# Editing a helical minibinder against an archaeal HIT protein

The site on this HIT domain-containing protein, from a Nanoarchaeota archaeon, posed a mixed chemical problem. Greasy side chains lay beside histidines, exposed backbone and charged residues, so a binder had to cover nonpolar surface without stranding the polar groups it buried. All structures and binding effects described here were computed, not measured.

Target sequence: MNDCIFCKIVKGEIPSPNKIYEDREVLGLLDIEPVNKGHVIVIPKKHSEDILHTDDELLKYTILVVKKLAKTIQKAVKASGVNININNGKDAGQVIFHPHIHIIPRFANDDLKLWKGKRYNEGEMEELTDKIKTCTLTT

Starting binder, 89 residues: GREQRRRDREEAYEKARELAALLADFLARKKRMSKKERKRVREELRRQLDGFEEAIEEVRKHPGEPNLVQEGGLLASYVLLVIEADAAQ

A model of the two together, with the target as the first chain:
Amino acid sequence: MNDCIFCKIVKGEIPSPNKIYEDREVLGLLDIEPVNKGHVIVIPKKHSEDILHTDDELLKYTILVVKKLAKTIQKAVKASGVNININNGKDAGQVIFHPHIHIIPRFANDDLKLWKGKRYNEGEMEELTDKIKTCTLTT
Amino acid sequence: GREQRRRDREEAYEKARELAALLADFLARKKRMSKKERKRVREELRRQLDGFEEAIEEVRKHPGEPNLVQEGGLLASYVLLVIEADAAQ
Repeated sequence: MNDCIFCKIVKGEIPSPNKIYEDREVLGLLDIEPVNKGHVIVIPKKHSEDILHTDDELLKYTILVVKKLAKTIQKAVKASGVNININNGKDAGQVIFHPHIHIIPRFANDDLKLWKGKRYNEGEMEELTDKIKTCTLTT
Repeated sequence: GREQRRRDREEAYEKARELAALLADFLARKKRMSKKERKRVREELRRQLDGFEEAIEEVRKHPGEPNLVQEGGLLASYVLLVIEADAAQ
């Protein structure tokens, strides 16, 4: 019933020779097919669907671990920058439904492609700004 | 166009779900399987892994999908890791 690969890694049912960090709450794994050298995923051990459903105190702790690991990794691989990204939901590309945060070292001329931006139609940005403010403030 | 992108995404997710389920079943039962039985299941895992990777390659052709390709790599790499670790037994 629970098909979560990351839960199985946390339980030791899947080997993790690529483990670079572990404490009671969080696991850090070197990505096996990295975007760039030193690509790591940081995984809170407690299962939920994604970061949006992660317990607040666990999320607070996890992001501090991410910060510390990102600095260590950047130094270790001599990266000039770091991307930290989270994909939440099927349409954002999430495939394993367990929270995980990517730490991706960046290098000059590494040729990674980014999304192409779009433009708002006239008045659309102002309207959306107001809509978001109204939804957020009316609970 | 957009309809093909949606179909390619859905195909990838269907295969991902099937692959994850087979991996989970394998891990739950492998200690009670014979060497021959584990080899047969590993071969099925490889076949499903190949099908999943083909689906991801179709998604990669669309310019707006780098996150799904990246996330698909996580699943694929752990399936391969399990296959190789079990074969080395």

The binder met the target mainly through helices 1 and 3. Each trial edited the best binder so far, called the parent sequence, and was compared with it.

## Trial 1: L74I

Binder L74, in helix 3, rested against target I41. L74I was expected to raise affinity, and it entered the parent sequence.

The isoleucine met target F6 and I96 instead, and an unfavorable approach between binder E53 and target E33 disappeared. Its branching may have fitted this nonpolar patch better, though both changes partly or wholly reversed in later models.

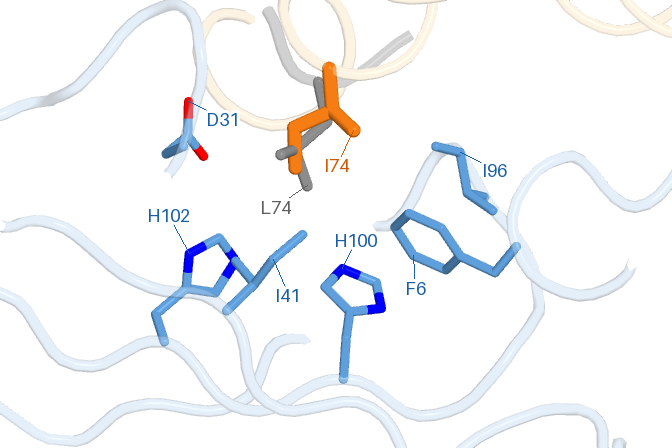
L74I near target F6, I41 and I96, with the old side chain gray, the new one orange and target residues blue. Throughout, dashed lines are the polar contacts of just the one model drawn; the description keeps to bonds found in a majority of the models.

## Trial 2: A20K+Q70T+Y78L

In helix 1, A20 grazed target D3. In helix 3, Q70 touched target V35, H39 and H102, while Y78 lay against target I5, I9, I14 and I32 and hydrogen-bonded to N18. The predicted change in binding for A20K+Q70T+Y78L was an increase, and all three were kept.

K20 hydrogen-bonded to the target's V95 backbone, T70 retained only target V35, and L78 settled against target I5, F6 and I9. The new bond or leucine's fit could have helped, but no edit was isolated.

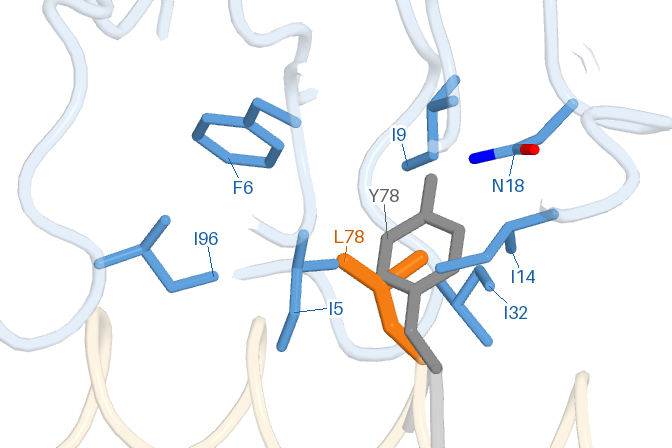
Y78L among target I5, F6, I9 and N18.

## Trial 3: L23Q

L23, in helix 1, leaned on target I5. Our calculations indicated that L23Q disfavored complex formation, so leucine stayed.

Glutamine still reached target I5, but a polar amide was probably a poorer partner for that hydrocarbon.

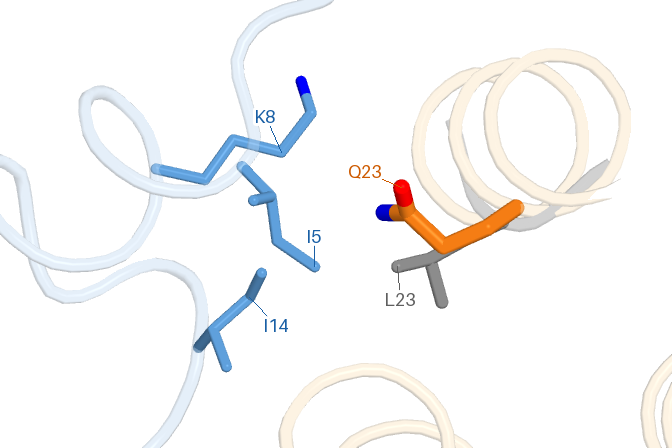
L23Q beside target I5, K8 and I14.

## Trial 4: E71D

E71, in helix 3, hydrogen-bonded to target N87, H100 and H102 and lay along the target's G93–V95 loop. E71D was predicted to hurt binding greatly and was dropped.

Aspartate kept the histidine bonds and found the target's V95 and I96 backbone, but lost N87 and G93. One methylene shorter, it apparently could not span the pocket despite having the same charge.

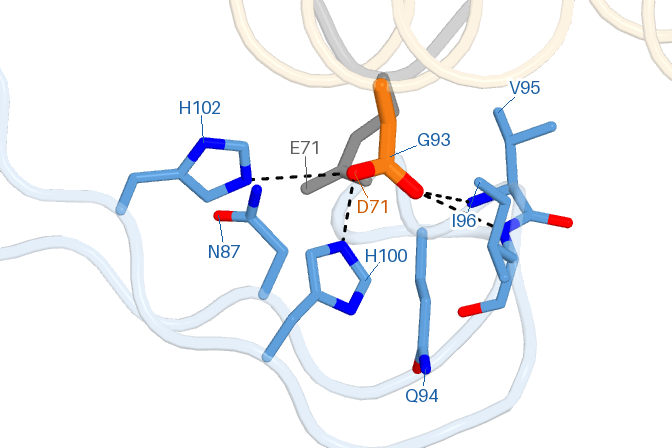
E71D among target N87, V95, H100 and H102.

## Trial 5: Y13F+E71D+I74L

Y13, in helix 1, hydrogen-bonded to the backbone of target K90, G93 and Q94 and touched V95. E71 bridged target N87, H100 and H102, and I74 now contacted target F6 and I41. The Y13F+E71D+I74L variant showed poorer predicted binding and was set aside.

F13 touched target K90 and V95 without hydrogen bonds, D71 again missed target N87, and L74 added target I96. Aspartate was the likely liability, though the contacts did not explain why the loss was milder than with E71D alone.

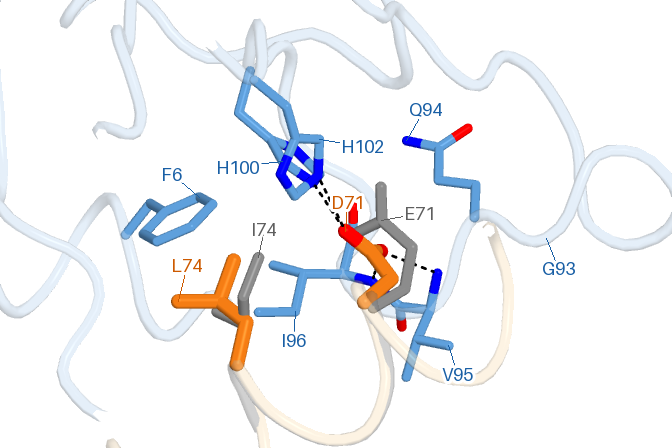
E71D and I74L near target F6, I96, H100 and H102.

## Trial 6: Y13E+E71D+S77K

Y13 lay along the target loop around Q94, E71 occupied the histidine pocket, and S77, in helix 3, touched target I32 and E33. With Y13E+E71D+S77K, the modelled complex seemed far more loosely bound, and the edits were discarded.

The binder could not be placed reliably, so no new contacts could be read. E71D had been costly alone, and the other edits' shares were unknown.

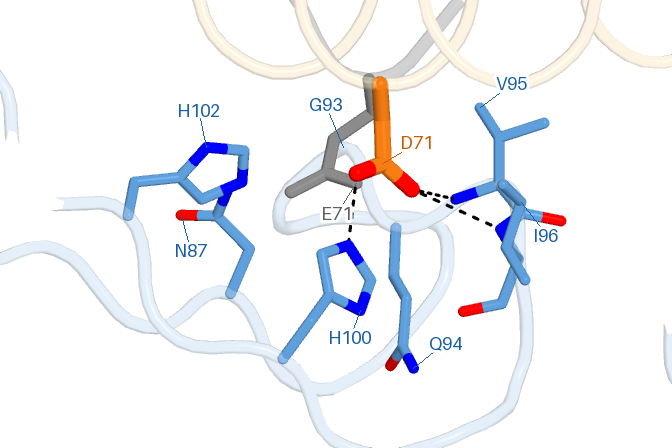
E71D with target N87, H100 and H102.

## Trial 7: L75E

L75, in helix 3, contacted target V95. L75E was expected to lower affinity sharply and was not kept.

Glutamate touched target I5, V95 and I96, all nonpolar. Despite the wider contact, it probably paid heavily for shedding water from a charge with no partner.

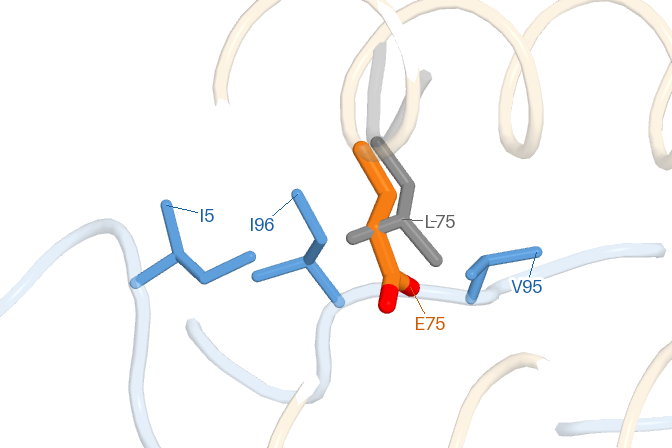
L75E against target I5, V95 and I96.

## Trial 8: A24L+E54R+L80R

A24, in helix 1, touched target D3, while E54 in helix 2 and L80 in helix 3 had no lasting target partners. For A24L+E54R+L80R, the computed change in binding was a gain, and all three joined the parent sequence.

L24 spread across target D3, I5 and K8, R80 formed a salt bridge with target E33, and R54 stayed clear. Both the added coverage and the charge pairing were plausible, inseparable contributors.

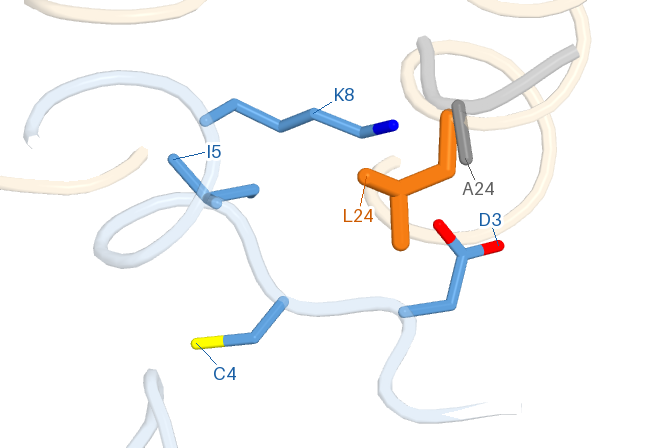
A24L beside target D3, I5 and K8.

## Trial 9: L24P+P66L+N67L

L24 covered target D3, I5 and K8. In helix 3, P66 brushed target K113 and W115, and N67 hydrogen-bonded to target N87. Calculations indicated that L24P+P66L+N67L disfavored the complex, so the parent sequence stood.

P24 lost target I5, L66 made no persistent contact, and L67 traded target N87 for W115. Proline, lacking a backbone NH, may also have distorted helix 1, but the cause was not isolated.

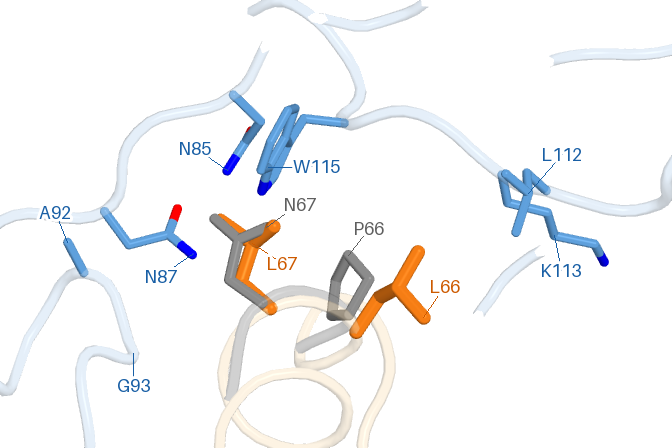
N67L and P66L near target N87, K113 and W115.

## Trial 10: P66E

P66 made only glancing contact with target K113 and W115. P66E was predicted to help binding and was carried forward.

Glutamate found no stable target partner, so the contacts did not explain the gain.

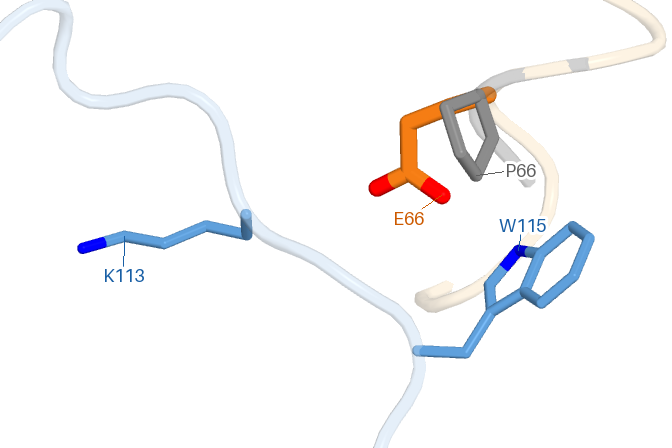
P66E near target K113 and W115.

## Trial 11: R9H+T70I+E71H

R9, in helix 1, formed a salt bridge with target D91 and hydrogen-bonded to the target's K90 backbone. T70 touched target V35, and E71 bonded to target N87, H100 and H102. The R9H+T70I+E71H variant showed weaker modelled binding and was rejected.

H9 merely touched target K90, I70 kept target V35, and H71 preserved glutamate's hydrogen-bond partners. Losing the salt bridge or the pocket's negative charge could each have mattered.

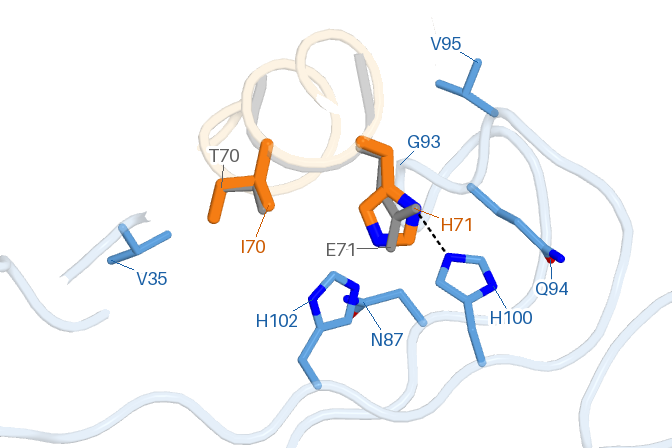
E71H and T70I with target V35, N87, H100 and H102.

## Trial 12: L27V+N67A+I74L

L27, in helix 1, touched target K8 and I14, N67 bonded to target N87, and I74 met target F6 and I41. With L27V+N67A+I74L, the predicted complex seemed about as tightly bound, and the parent sequence was retained.

V27 touched target E13 and I14, A67 gave up the hydrogen bond, and L74 added target I96. These positions appeared tolerant, although opposing effects might have cancelled.

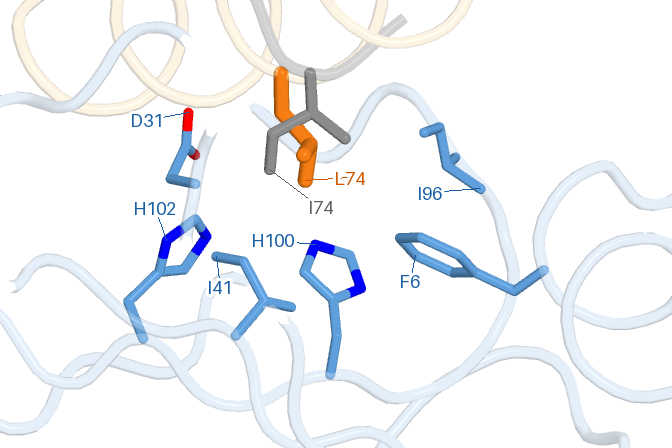
I74L among target F6, I41 and I96.

## Trial 13: R9Q+K20P+L81V

R9 paired with target D91, K20 touched target I5 and bonded to the target's V95 backbone, and L81, in helix 3, covered target P15 and P17. R9Q+K20P+L81V was expected to reduce affinity greatly and was discarded.

Q9 left the interface, P20 only skimmed target I5, and V81 lost target P17. Binder Y13 also lost its hold on target G93 and Q94. Proline may have disturbed helix 1, compounding the direct losses.

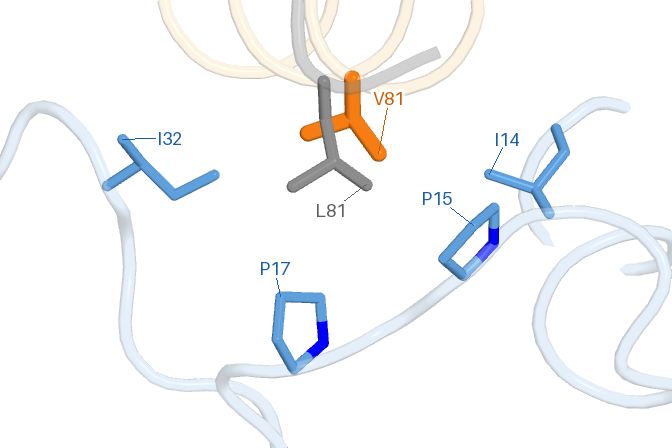
L81V beside target P15 and P17.

## Trial 14: E71Y+G72M+L78V

E71 bonded within the histidine pocket, neighboring G72 scarcely reached target V95, and L78 touched target F6 and I9. The computed change in binding for E71Y+G72M+L78V was a large decrease, and none was kept.

Y71 touched target N85, N87, G93 and H102 without hydrogen bonds. M72 pressed against target G93 and V95, and V78 shifted to target I5, I9 and I14. Unsatisfied polar groups in the pocket were a likely cost, perhaps alongside crowding.

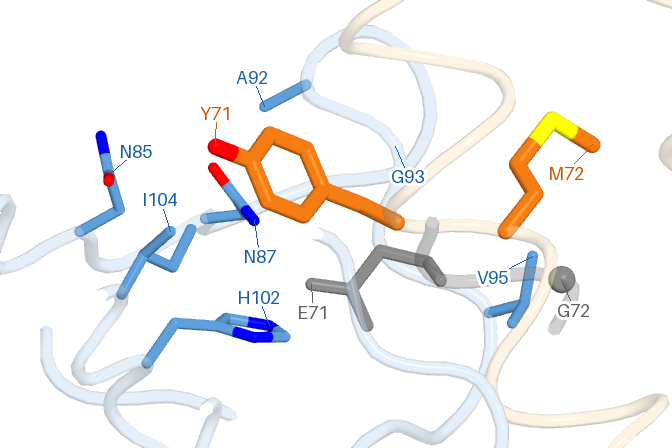
E71Y and G72M near target N87, G93, V95 and H102.

## Trial 15: V82M

V82, in helix 3, touched target I14. Our calculations found V82M roughly neutral toward complex formation, so valine remained.

Methionine made the same contact, suggesting that either nonpolar side chain sufficed.

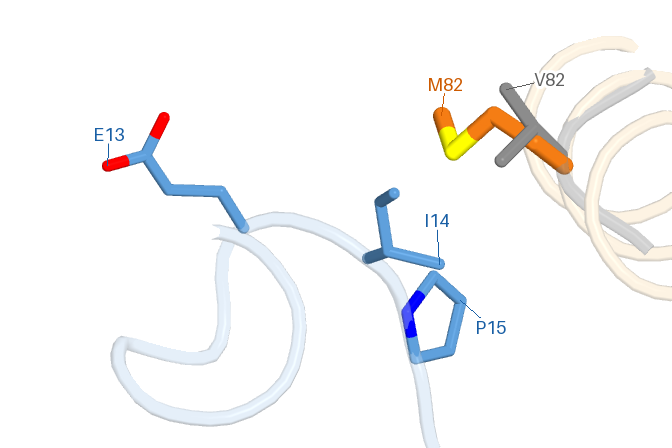
V82M beside target E13, I14 and P15.

## Trial 16: R9M+E71D+L81K

R9 paired with target D91, E71 bridged target N87 and the histidines, and L81 lay over target P15 and P17. R9M+E71D+L81K was predicted to hurt binding severely and was dropped.

M9 lost contact, and D71 again missed target N87. K81 touched target P17 and I32 and hydrogen-bonded to N18. Aspartate alone could have accounted for a loss this large, leaving the other edits unresolved.

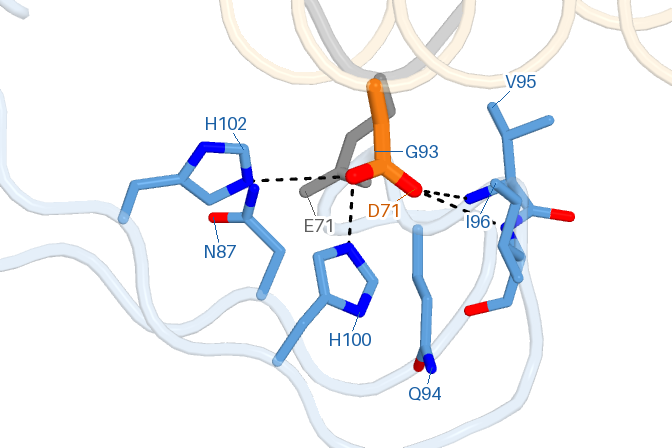
E71D with target N87, I96, H100 and H102.

## Trial 17: Y13F

Y13 hydrogen-bonded to the backbone of target K90, G93 and Q94 and touched V95. The Y13F variant showed essentially unchanged predicted binding, and tyrosine stayed.

Phenylalanine retained only contact with target K90. The lost hydrogen bonds apparently offered little net benefit, perhaps because water could replace them.

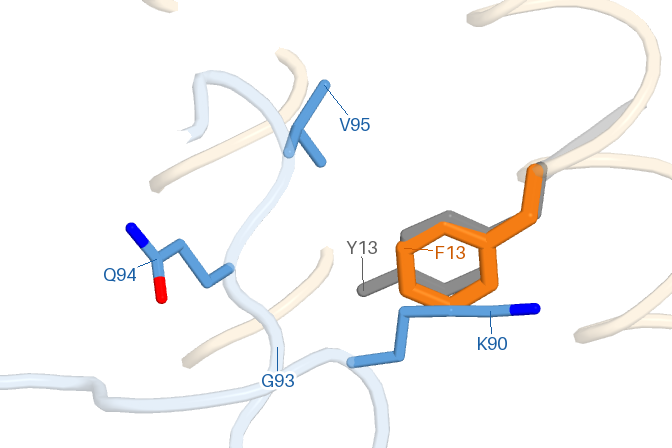
Y13F beside target K90, G93, Q94 and V95.

## The final design

The best design, reached in trial 10, carried A20K+A24L+E54R+P66E+Q70T+L74I+Y78L+L80R. It was predicted to bind far better than the start, with a confidently modelled interface.

Final sequence: GREQRRRDREEAYEKARELKALLLDFLARKKRMSKKERKRVREELRRQLDGFERAIEEVRKHPGEENLVTEGGILASLVRLVIEADAAQ

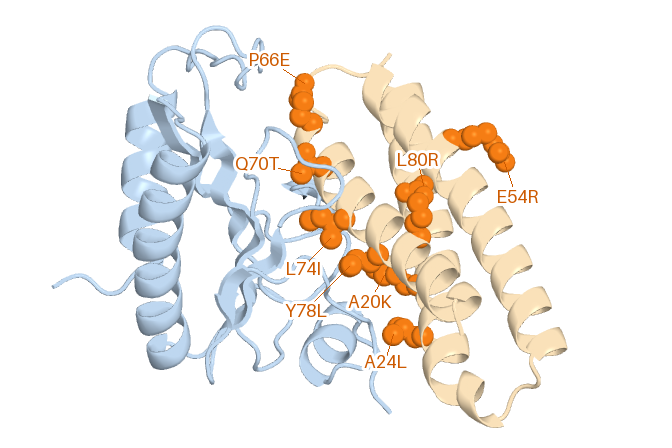
The final complex, with the target pale blue, the binder pale orange and side chains that differ from the start as orange spheres.

## What this target wants from a binder

The predictions favored glutamate at binder position 71, long enough to join target N87, H100 and H102. Every variant replacing it fared worse, although only aspartate was tested alone.

They also favored nonpolar side chains at binder positions 23, 24, 74, 75 and 78, facing target I5, F6, I9, I41 and V95, with L27, L81 and V82 covering target I14, P15 and P17. At the edges, the best design paired R9 with target D91, R80 with target E33 and K20 with the target's V95 backbone, though none was tested alone. Position 13 accepted tyrosine or phenylalanine, position 82 accepted valine or methionine, and glutamate was preferred to proline at 66.

The calculations argued against shortening E71, adding charge at 75 or putting a polar amide at 23. Less directly, they discouraged removing R9 or placing proline within helix 1.